User: The target is a DUF4907 domain-containing protein from Bacteroidota, possibly just one domain of it.

Target sequence: MKQYILVLLLSSFFLTSMSQESEVVEAIEYKMVVKLDIRTETFKADTGWGYNIFLDGQQYIHQDIIPSVPEHYGFKSEEDAAKTAQFVANKIRRNIIPPSVTPQELDSLGVYEMKEK

Starting nanobody, numbered sequentially along the chain: QVQLQESGGGLVQPGGSLRLSCAASGSDSSIILAGWYRQPPGKQREWVATITSGGNTYYADSVKGRFAISRDNAKNTVYLQMNDLKPEDTAVYYCNALAPGSSSWGQGTQVTVSS

Here is the predicted structure of the unmutated complex.
Amino acid sequence: MKQYILVLLLSSFFLTSMSQESEVVEAIEYKMVVKLDIRTETFKADTGWGYNIFLDGQQYIHQDIIPSVPEHYGFKSEEDAAKTAQFVANKIRRNIIPPSVTPQELDSLGVYEMKEK
Amino acid sequence: QVQLQESGGGLVQPGGSLRLSCAASGSDSSIILAGWYRQPPGKQREWVATITSGGNTYYADSVKGRFAISRDNAKNTVYLQMNDLKPEDTAVYYCNALAPGSSSWGQGTQVTVSS
């Protein structure tokens, strides 16, 4: 339906209007958006914070440790767990199934620090 | 840990029909969200259709009006009814499903549309 916007790098072509940058972002986000009731919540886990994800009222994910990394403990803060849950939820909305997360993505979110850059 | 098994593929003439099935099994295998994908020869896997637990359905433009995704909760099975098949529908068809605590892909079933 609504398609606009492109990633704008104000520094390189500031004279270009913001409108075209937004189209790129929305095109990626909308490629296919599933109407799904997605609810996330955070919880205090044994070794840190975790998150739950519910799809149409059914629990899909119960994540009490940081996913996809060798360490076995939770997120250091509720905010980090919430950010990660929302990132996963956005993958589901964009029909990226399964909504796997990589250590690189977790590092980019600032919720896990990779030893090697 | 949900496990999926596809069936129903085969050889069919243009204009024909096939019905694919994707049966889920294993502990905690109630399907929450499922989809069909296909990989045409020499191409990347592409999305075909999705069905939610609420029964909402979504289709790629290339199959809209010809394909219908459905589910039978009692059998824990998802279907893809493919009508008016065209040579460009030739692909290995995969199902994917999300279930409590897990997700999985099926092994794939070959659909070949040729005269």

All structures and binding changes here are computed predictions, not experimental observations.

The first design is G54K + S103A. Binder Gly54 in CDR2 only grazes target Asp56, and binder Ser103 in CDR3 has little contact with target Tyr60 and Pro98. What happens?

Model: The predicted effect is positive, so this design becomes the parent. Lys54 lies against target Asp56, and Ala103 against target Pro98. Binder Thr50, Tyr58 and Asn96 gain contacts, while binder Leu33 and Trp105 lose some. Lysine may complement the aspartate's charge, and alanine may suit the nonpolar proline ring, but their contributions cannot be separated.

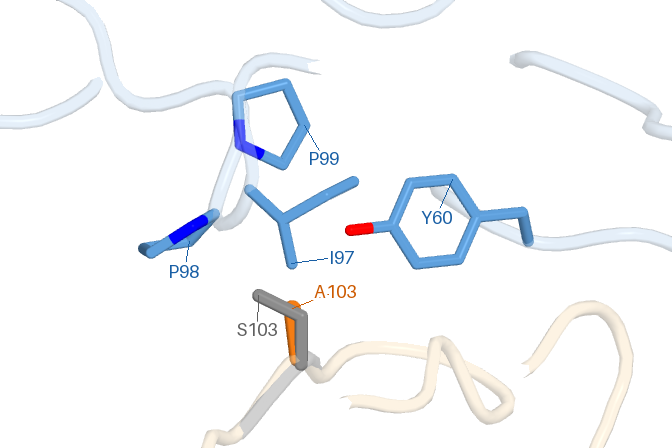
S103A near target Tyr60, Ile97, Pro98 and Pro99, with the old side chain gray, the new one orange and target residues blue. The close-ups each come from a single predicted structure, whose polar contacts are dashed; the text counts only contacts that most of the models share.

User: What about S102I? Binder Ser102, in CDR3, only brushes target Tyr60.

Model: It comes out far behind the parent in the prediction. Ile102 hardly reaches that tyrosine either, the binder repositions, and its Thr50 leaves target Val34. The branched side chain may disturb the loop without gaining a surface to cover.

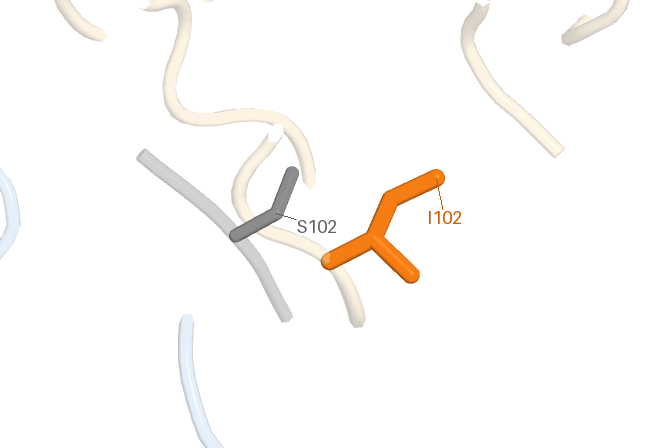
S102I, with no target residue near enough to show.

User: And S102F, at the same lightly touching serine?

Model: This is a poorer predicted binder. Phe102 stays just as marginal to target Tyr60, so the contacts don't explain the drop. An exposed hydrophobic group may simply be unhelpful here.

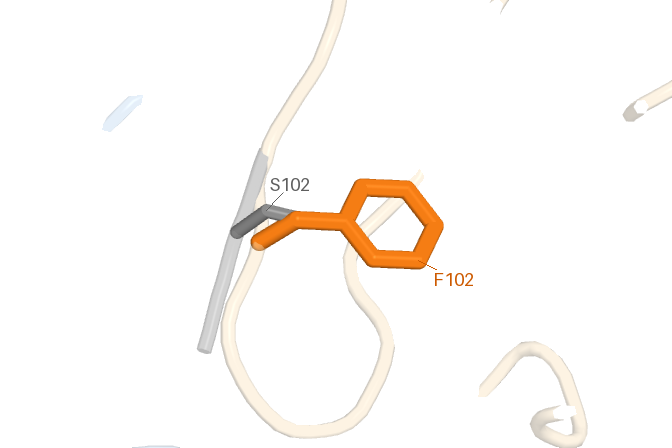
S102F, with no target residue in close range.

User: How does A99L fare? Binder Ala99 in CDR3 also makes only glancing contact with target Tyr60.

Model: The prediction is essentially unchanged, and the parent stays. Leu99 adds no real contact, but the binder settles differently. Its framework Tyr37 and Arg45 meet target Tyr30, and Tyr37 also meets target Ile97, while binder Tyr58, Leu98 and Ala103 give up contacts. Those gains and losses may cancel.

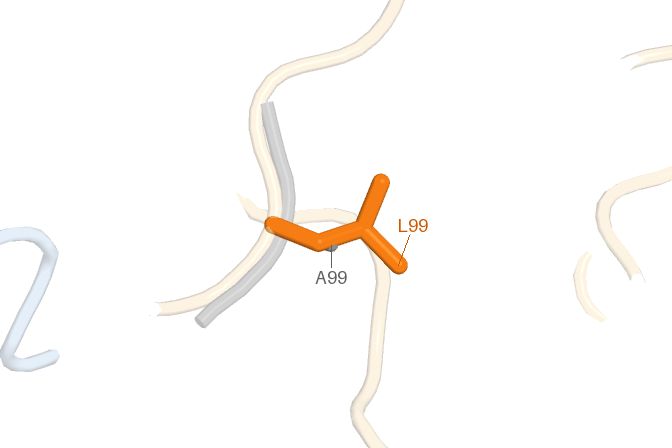
A99L, with no target residue close enough to appear.

User: Next is G101L. Binder Gly101 in CDR3 forms a backbone-to-backbone hydrogen bond with target Tyr60.

Model: The predicted effect is strongly positive, making this the new parent, with G54K + S103A carried along. Leu101 keeps that bond, adds backbone pairing with target Gln59, and rests against target Gln59, Ile61 and His62. As the binder adjusts, its Thr50 hydrogen-bonds to target Asn95, its Asn96 bonds to the backbone of target Ile97, and its Leu33 regains Ile97, though some packing elsewhere is lost. Leucine probably helps by covering a stretch of target strand that glycine leaves bare.

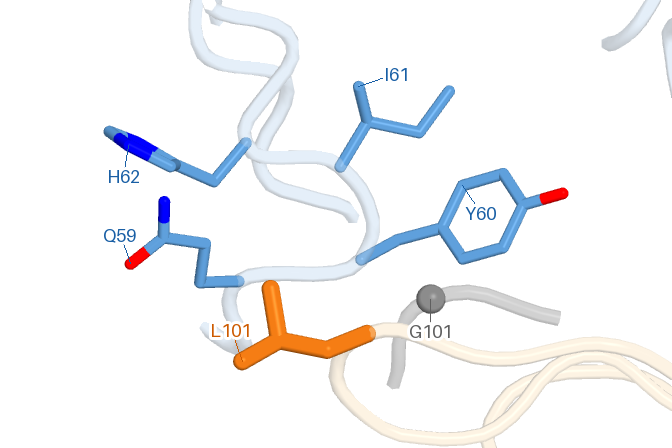
G101L beside target Gln59, Tyr60, Ile61 and His62.

User: What does S53I do? Binder Ser53 in CDR2 hydrogen-bonds to target Asp56.

Model: It gives a much poorer predicted binder. Ile53 touches target Asp56 and Gln58 but cannot supply the hydroxyl's bond. The binder moves, losing the bonds from its Asn96 to target Ile97 and from its Leu101 to target Gln59. A bulky nonpolar group seems a poor neighbor for the aspartate.

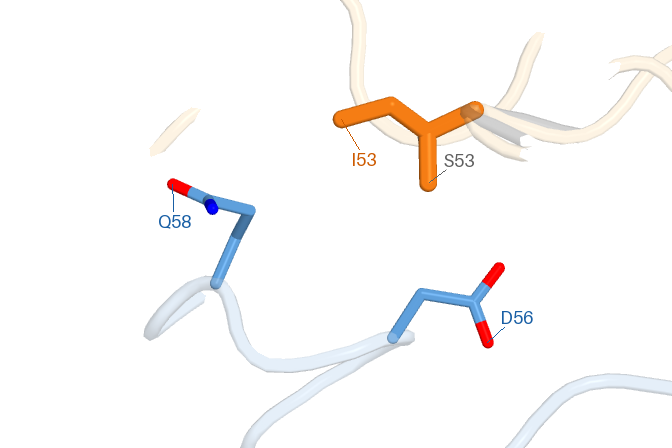
S53I with target Asp56 and Gln58.

User: Consider Y58E + S102V. Binder Tyr58 in CDR2 lies against target Met32 and Val34 and hydrogen-bonds to the backbone of target Lys35. Binder Ser102 skims target Tyr60.

Model: The pair falls well behind in the prediction. Glu58 scarcely reaches target Met32, Val33 and Val34, and Val102 remains peripheral. Binder Asn56 takes up a bond to the target Lys35 backbone, but binder Trp47 loses target Met32. Putting a charge in place of a ring on this nonpolar patch is a plausible cost, although the valine may contribute.

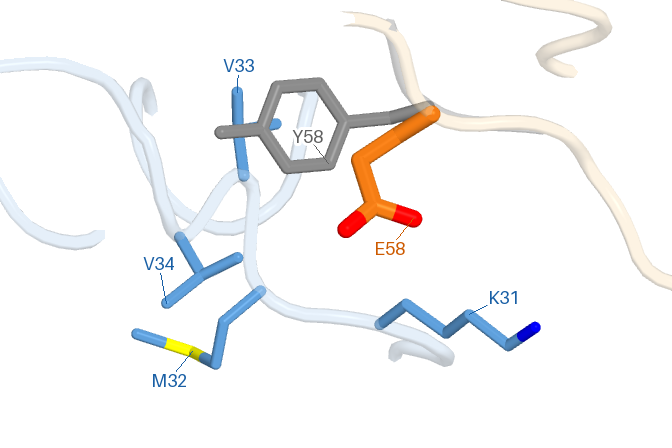
Y58E near target Lys31, Met32, Val33 and Val34.

User: How about N96F? Binder Asn96 in CDR3 hydrogen-bonds to the backbone of target Ile97.

Model: The predicted effect is strongly negative. Phe96 leans on target Ile97 and Pro98, but the bond is gone and binder Leu98 loses that proline. The ring apparently cannot make up for the polar link and may crowd its neighbor.

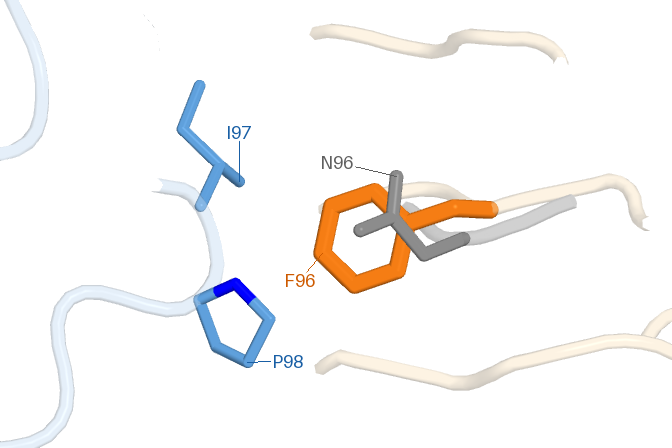
N96F alongside target Ile97 and Pro98.

User: What of S53E + Y58S? Binder Ser53 bonds to target Asp56, while binder Tyr58 covers target Met32 and Val34 and bonds to the target Lys35 backbone.

Model: This design is a far poorer predicted binder. Its placement is too uncertain to describe new contacts. Glutamate could repel target Asp56, and serine is too short to stand in for the tyrosine ring, but either explanation is conjecture.

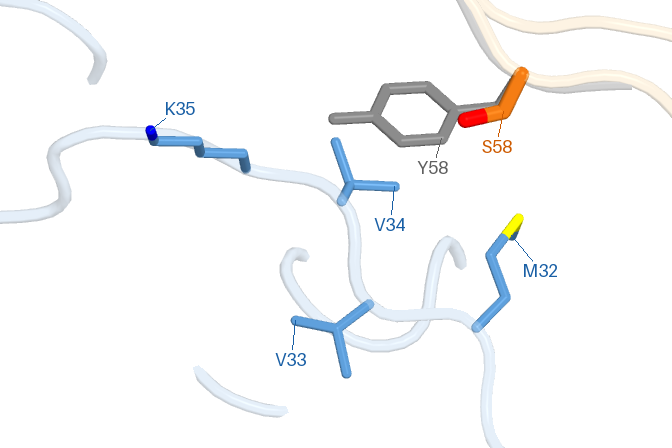
Y58S overlaid on the parent's complex, by target Met32, Val33, Val34 and Lys35.

User: And I32V? Binder Ile32 in CDR1 nestles against target Leu55, Gln58 and Tyr60.

Model: It comes out a long way behind in the prediction. Val32 keeps target Leu55 and Gln58 but no longer reaches Tyr60. The binder shifts, its Leu33 leaves target Leu36, and its Asn96 loses the backbone bond. Isoleucine's extra carbon seems necessary to span this site.

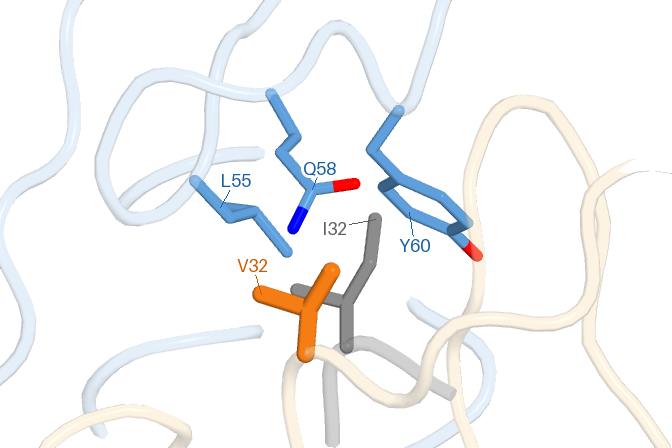
I32V facing target Leu55, Gln58 and Tyr60.

User: What happens with N56G + Y58W? Binder Asn56 in CDR2 sits at the fringe of target Lys35. Binder Tyr58 bonds to that lysine's backbone and contacts target Met32 and Val34.

Model: The predicted effect is large and negative, and no reliable binding arrangement emerges. Tryptophan is aromatic but larger and lacks tyrosine's hydroxyl, while glycine may loosen the loop. Either could be responsible.

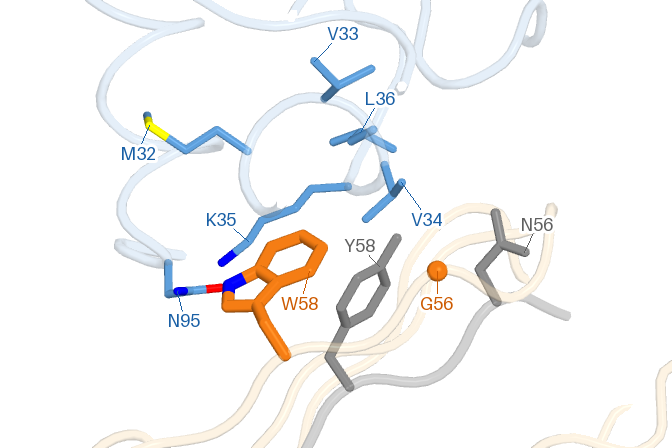
N56G + Y58W near target Met32, Val33, Val34, Lys35, Leu36 and Asn95.

User: Take Y58R + P100A. Binder Tyr58 has those same contacts, and binder Pro100 in CDR3 lightly brushes target Gln58, Gln59 and Tyr60.

Model: The prediction puts this design far behind the parent. Arg58 points elsewhere, hydrogen-bonding to target Asn95 and the backbone of target Arg93, while Ala100 makes little contact. Binder Trp47 loses target Met32, and binder Leu101 lets go of target Gln59. The new bonds may not repay abandoning the nonpolar patch, and removing proline may also relax CDR3.

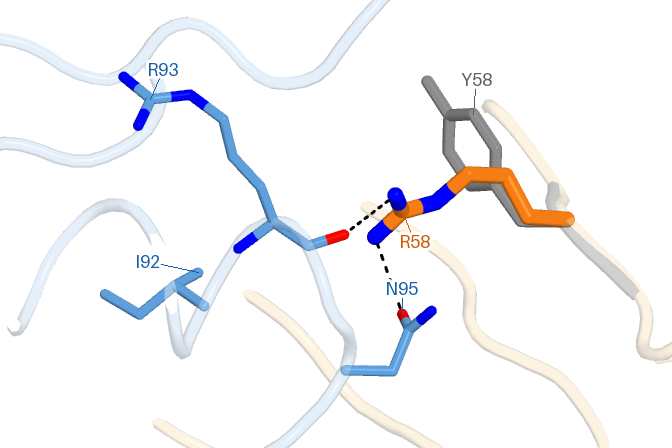
Y58R with target Ile92, Arg93 and Asn95.

User: What about I32T, at the binder isoleucine that meets target Leu55, Gln58 and Tyr60?

Model: The result is a much poorer predicted binder. Thr32 only grazes target Leu55 and Gln58, and binder Asn96 and Leu98 lose their links to target Ile97 and Pro98, respectively. Together with valine, this suggests that a branched shape is not enough without isoleucine's nonpolar reach.

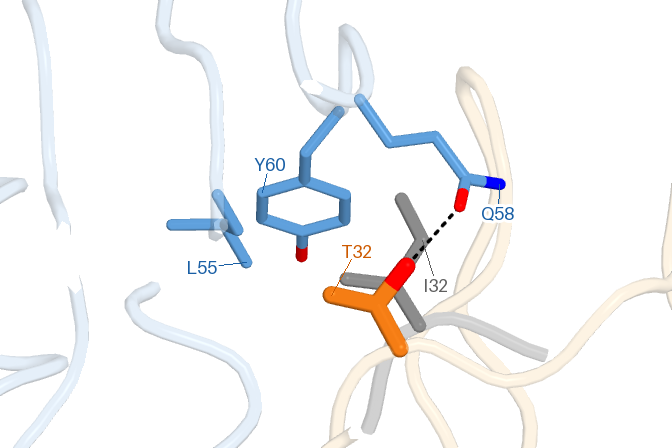
I32T near target Leu55, Gln58 and Tyr60.

User: How does S53T + S102Y do? Binder Ser53 hydrogen-bonds to target Asp56, and binder Ser102 is just within reach of target Tyr60.

Model: Its predicted effect is strongly negative. Thr53 touches target Asp56 without bonding to it, despite having a hydroxyl, and Tyr102 gains nothing. Binder Asn96 and Leu101 each lose a hydrogen bond to the target backbone. Threonine's methyl may misalign its hydroxyl, but large residues at binder position 102 are also unfavorable alone, so the cause is unresolved.

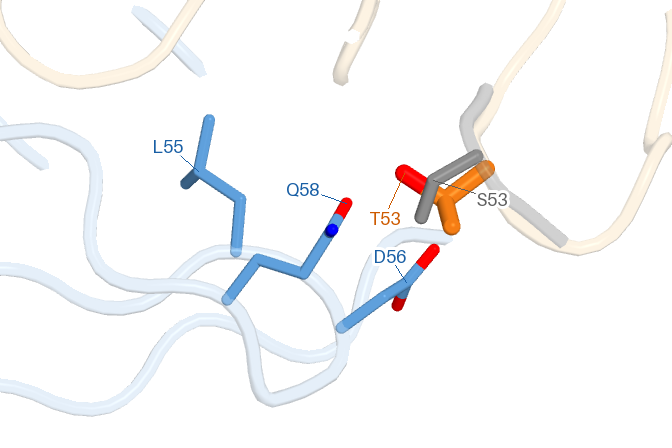
S53T beside target Leu55, Asp56 and Gln58.

User: And T50R? Binder Thr50 in CDR2 hydrogen-bonds to target Asn95.

Model: This one comes out behind in the prediction. Arg50 keeps a bond to target Asn95 and also contacts target Ile97. Binder Tyr37 now bonds to the Ile97 backbone while binder Asn96 ceases to, and binder Leu98 loses target Pro98. The long side chain probably disturbs the fit around this target loop.

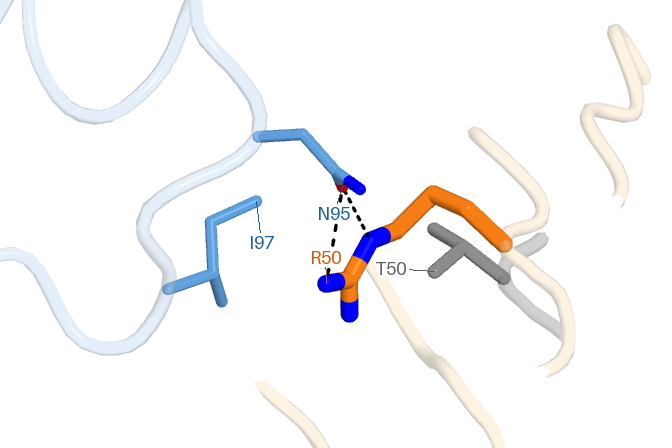
T50R with target Asn95 and Ile97.

User: What does L98I do? Binder Leu98 in CDR3 sits against target Tyr60, Ile97 and Pro98.

Model: It is a far poorer predicted binder. Ile98 retains target Tyr60 and Ile97 but trades Pro98 for Leu55. Binder Ile32 loses target Tyr60, binder Trp105 loses target Pro98, and the binder's Asn96 bond disappears. As the two side chains are the same size, the branch position likely matters in this hydrophobic cluster.

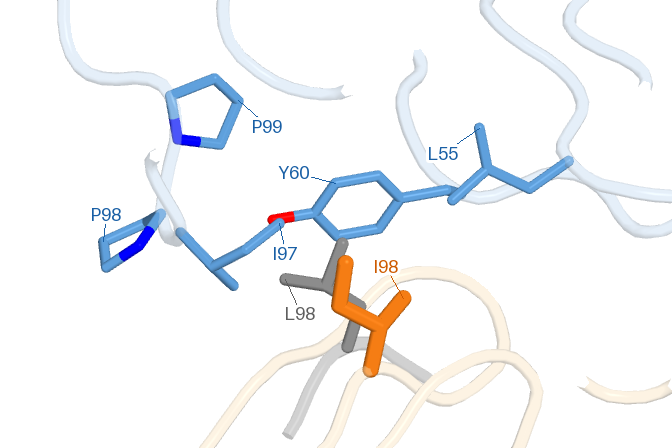
L98I among target Leu55, Tyr60, Ile97, Pro98 and Pro99.

User: Which design is best overall, and what does this target want from a binder?

Model: The best is G54K + G101L + S103A, a much better predicted binder than the start, with a confidently modelled interface.

Its sequence: QVQLQESGGGLVQPGGSLRLSCAASGSDSSIILAGWYRQPPGKQREWVATITSKGNTYYADSVKGRFAISRDNAKNTVYLQMNDLKPEDTAVYYCNALAPLSASWGQGTQVTVSS

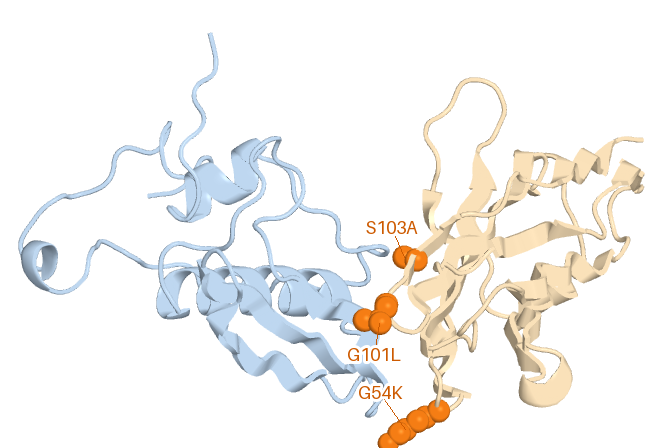
The final complex, with the target pale blue, the binder pale orange and side chains that differ from the start as orange spheres.

The predictions favor closely fitted nonpolar side chains along the target's strands and neighboring loop. Binder position 101 benefits from leucine covering target Gln59, Ile61 and His62 while its backbone pairs with the strand. Binder position 32 prefers isoleucine across target Leu55, Gln58 and Tyr60, and binder position 98 prefers leucine between target Tyr60, Ile97 and Pro98. The binder's Leu33, Trp47, Thr52 and Trp105 add further packing, though none is tested by replacement.

They also favor compact polar residues at the binder's hydrogen-bonding sites: Ser53 for target Asp56, Thr50 for target Asn95, and Asn96 for the target Ile97 backbone. Binder Tyr58 offers both a ring for target Met32 and Val34 and a bond to the target Lys35 backbone, and looks worth keeping, although it is only ever replaced alongside another residue. Binder Lys54 and Ala103 are supported as a pair.

The predictions argue against shortening binder Ile32, rebranching binder Leu98, exchanging those polar residues for bulky ones, or adding hydrophobic bulk at binder position 102, where it finds almost no target surface to cover.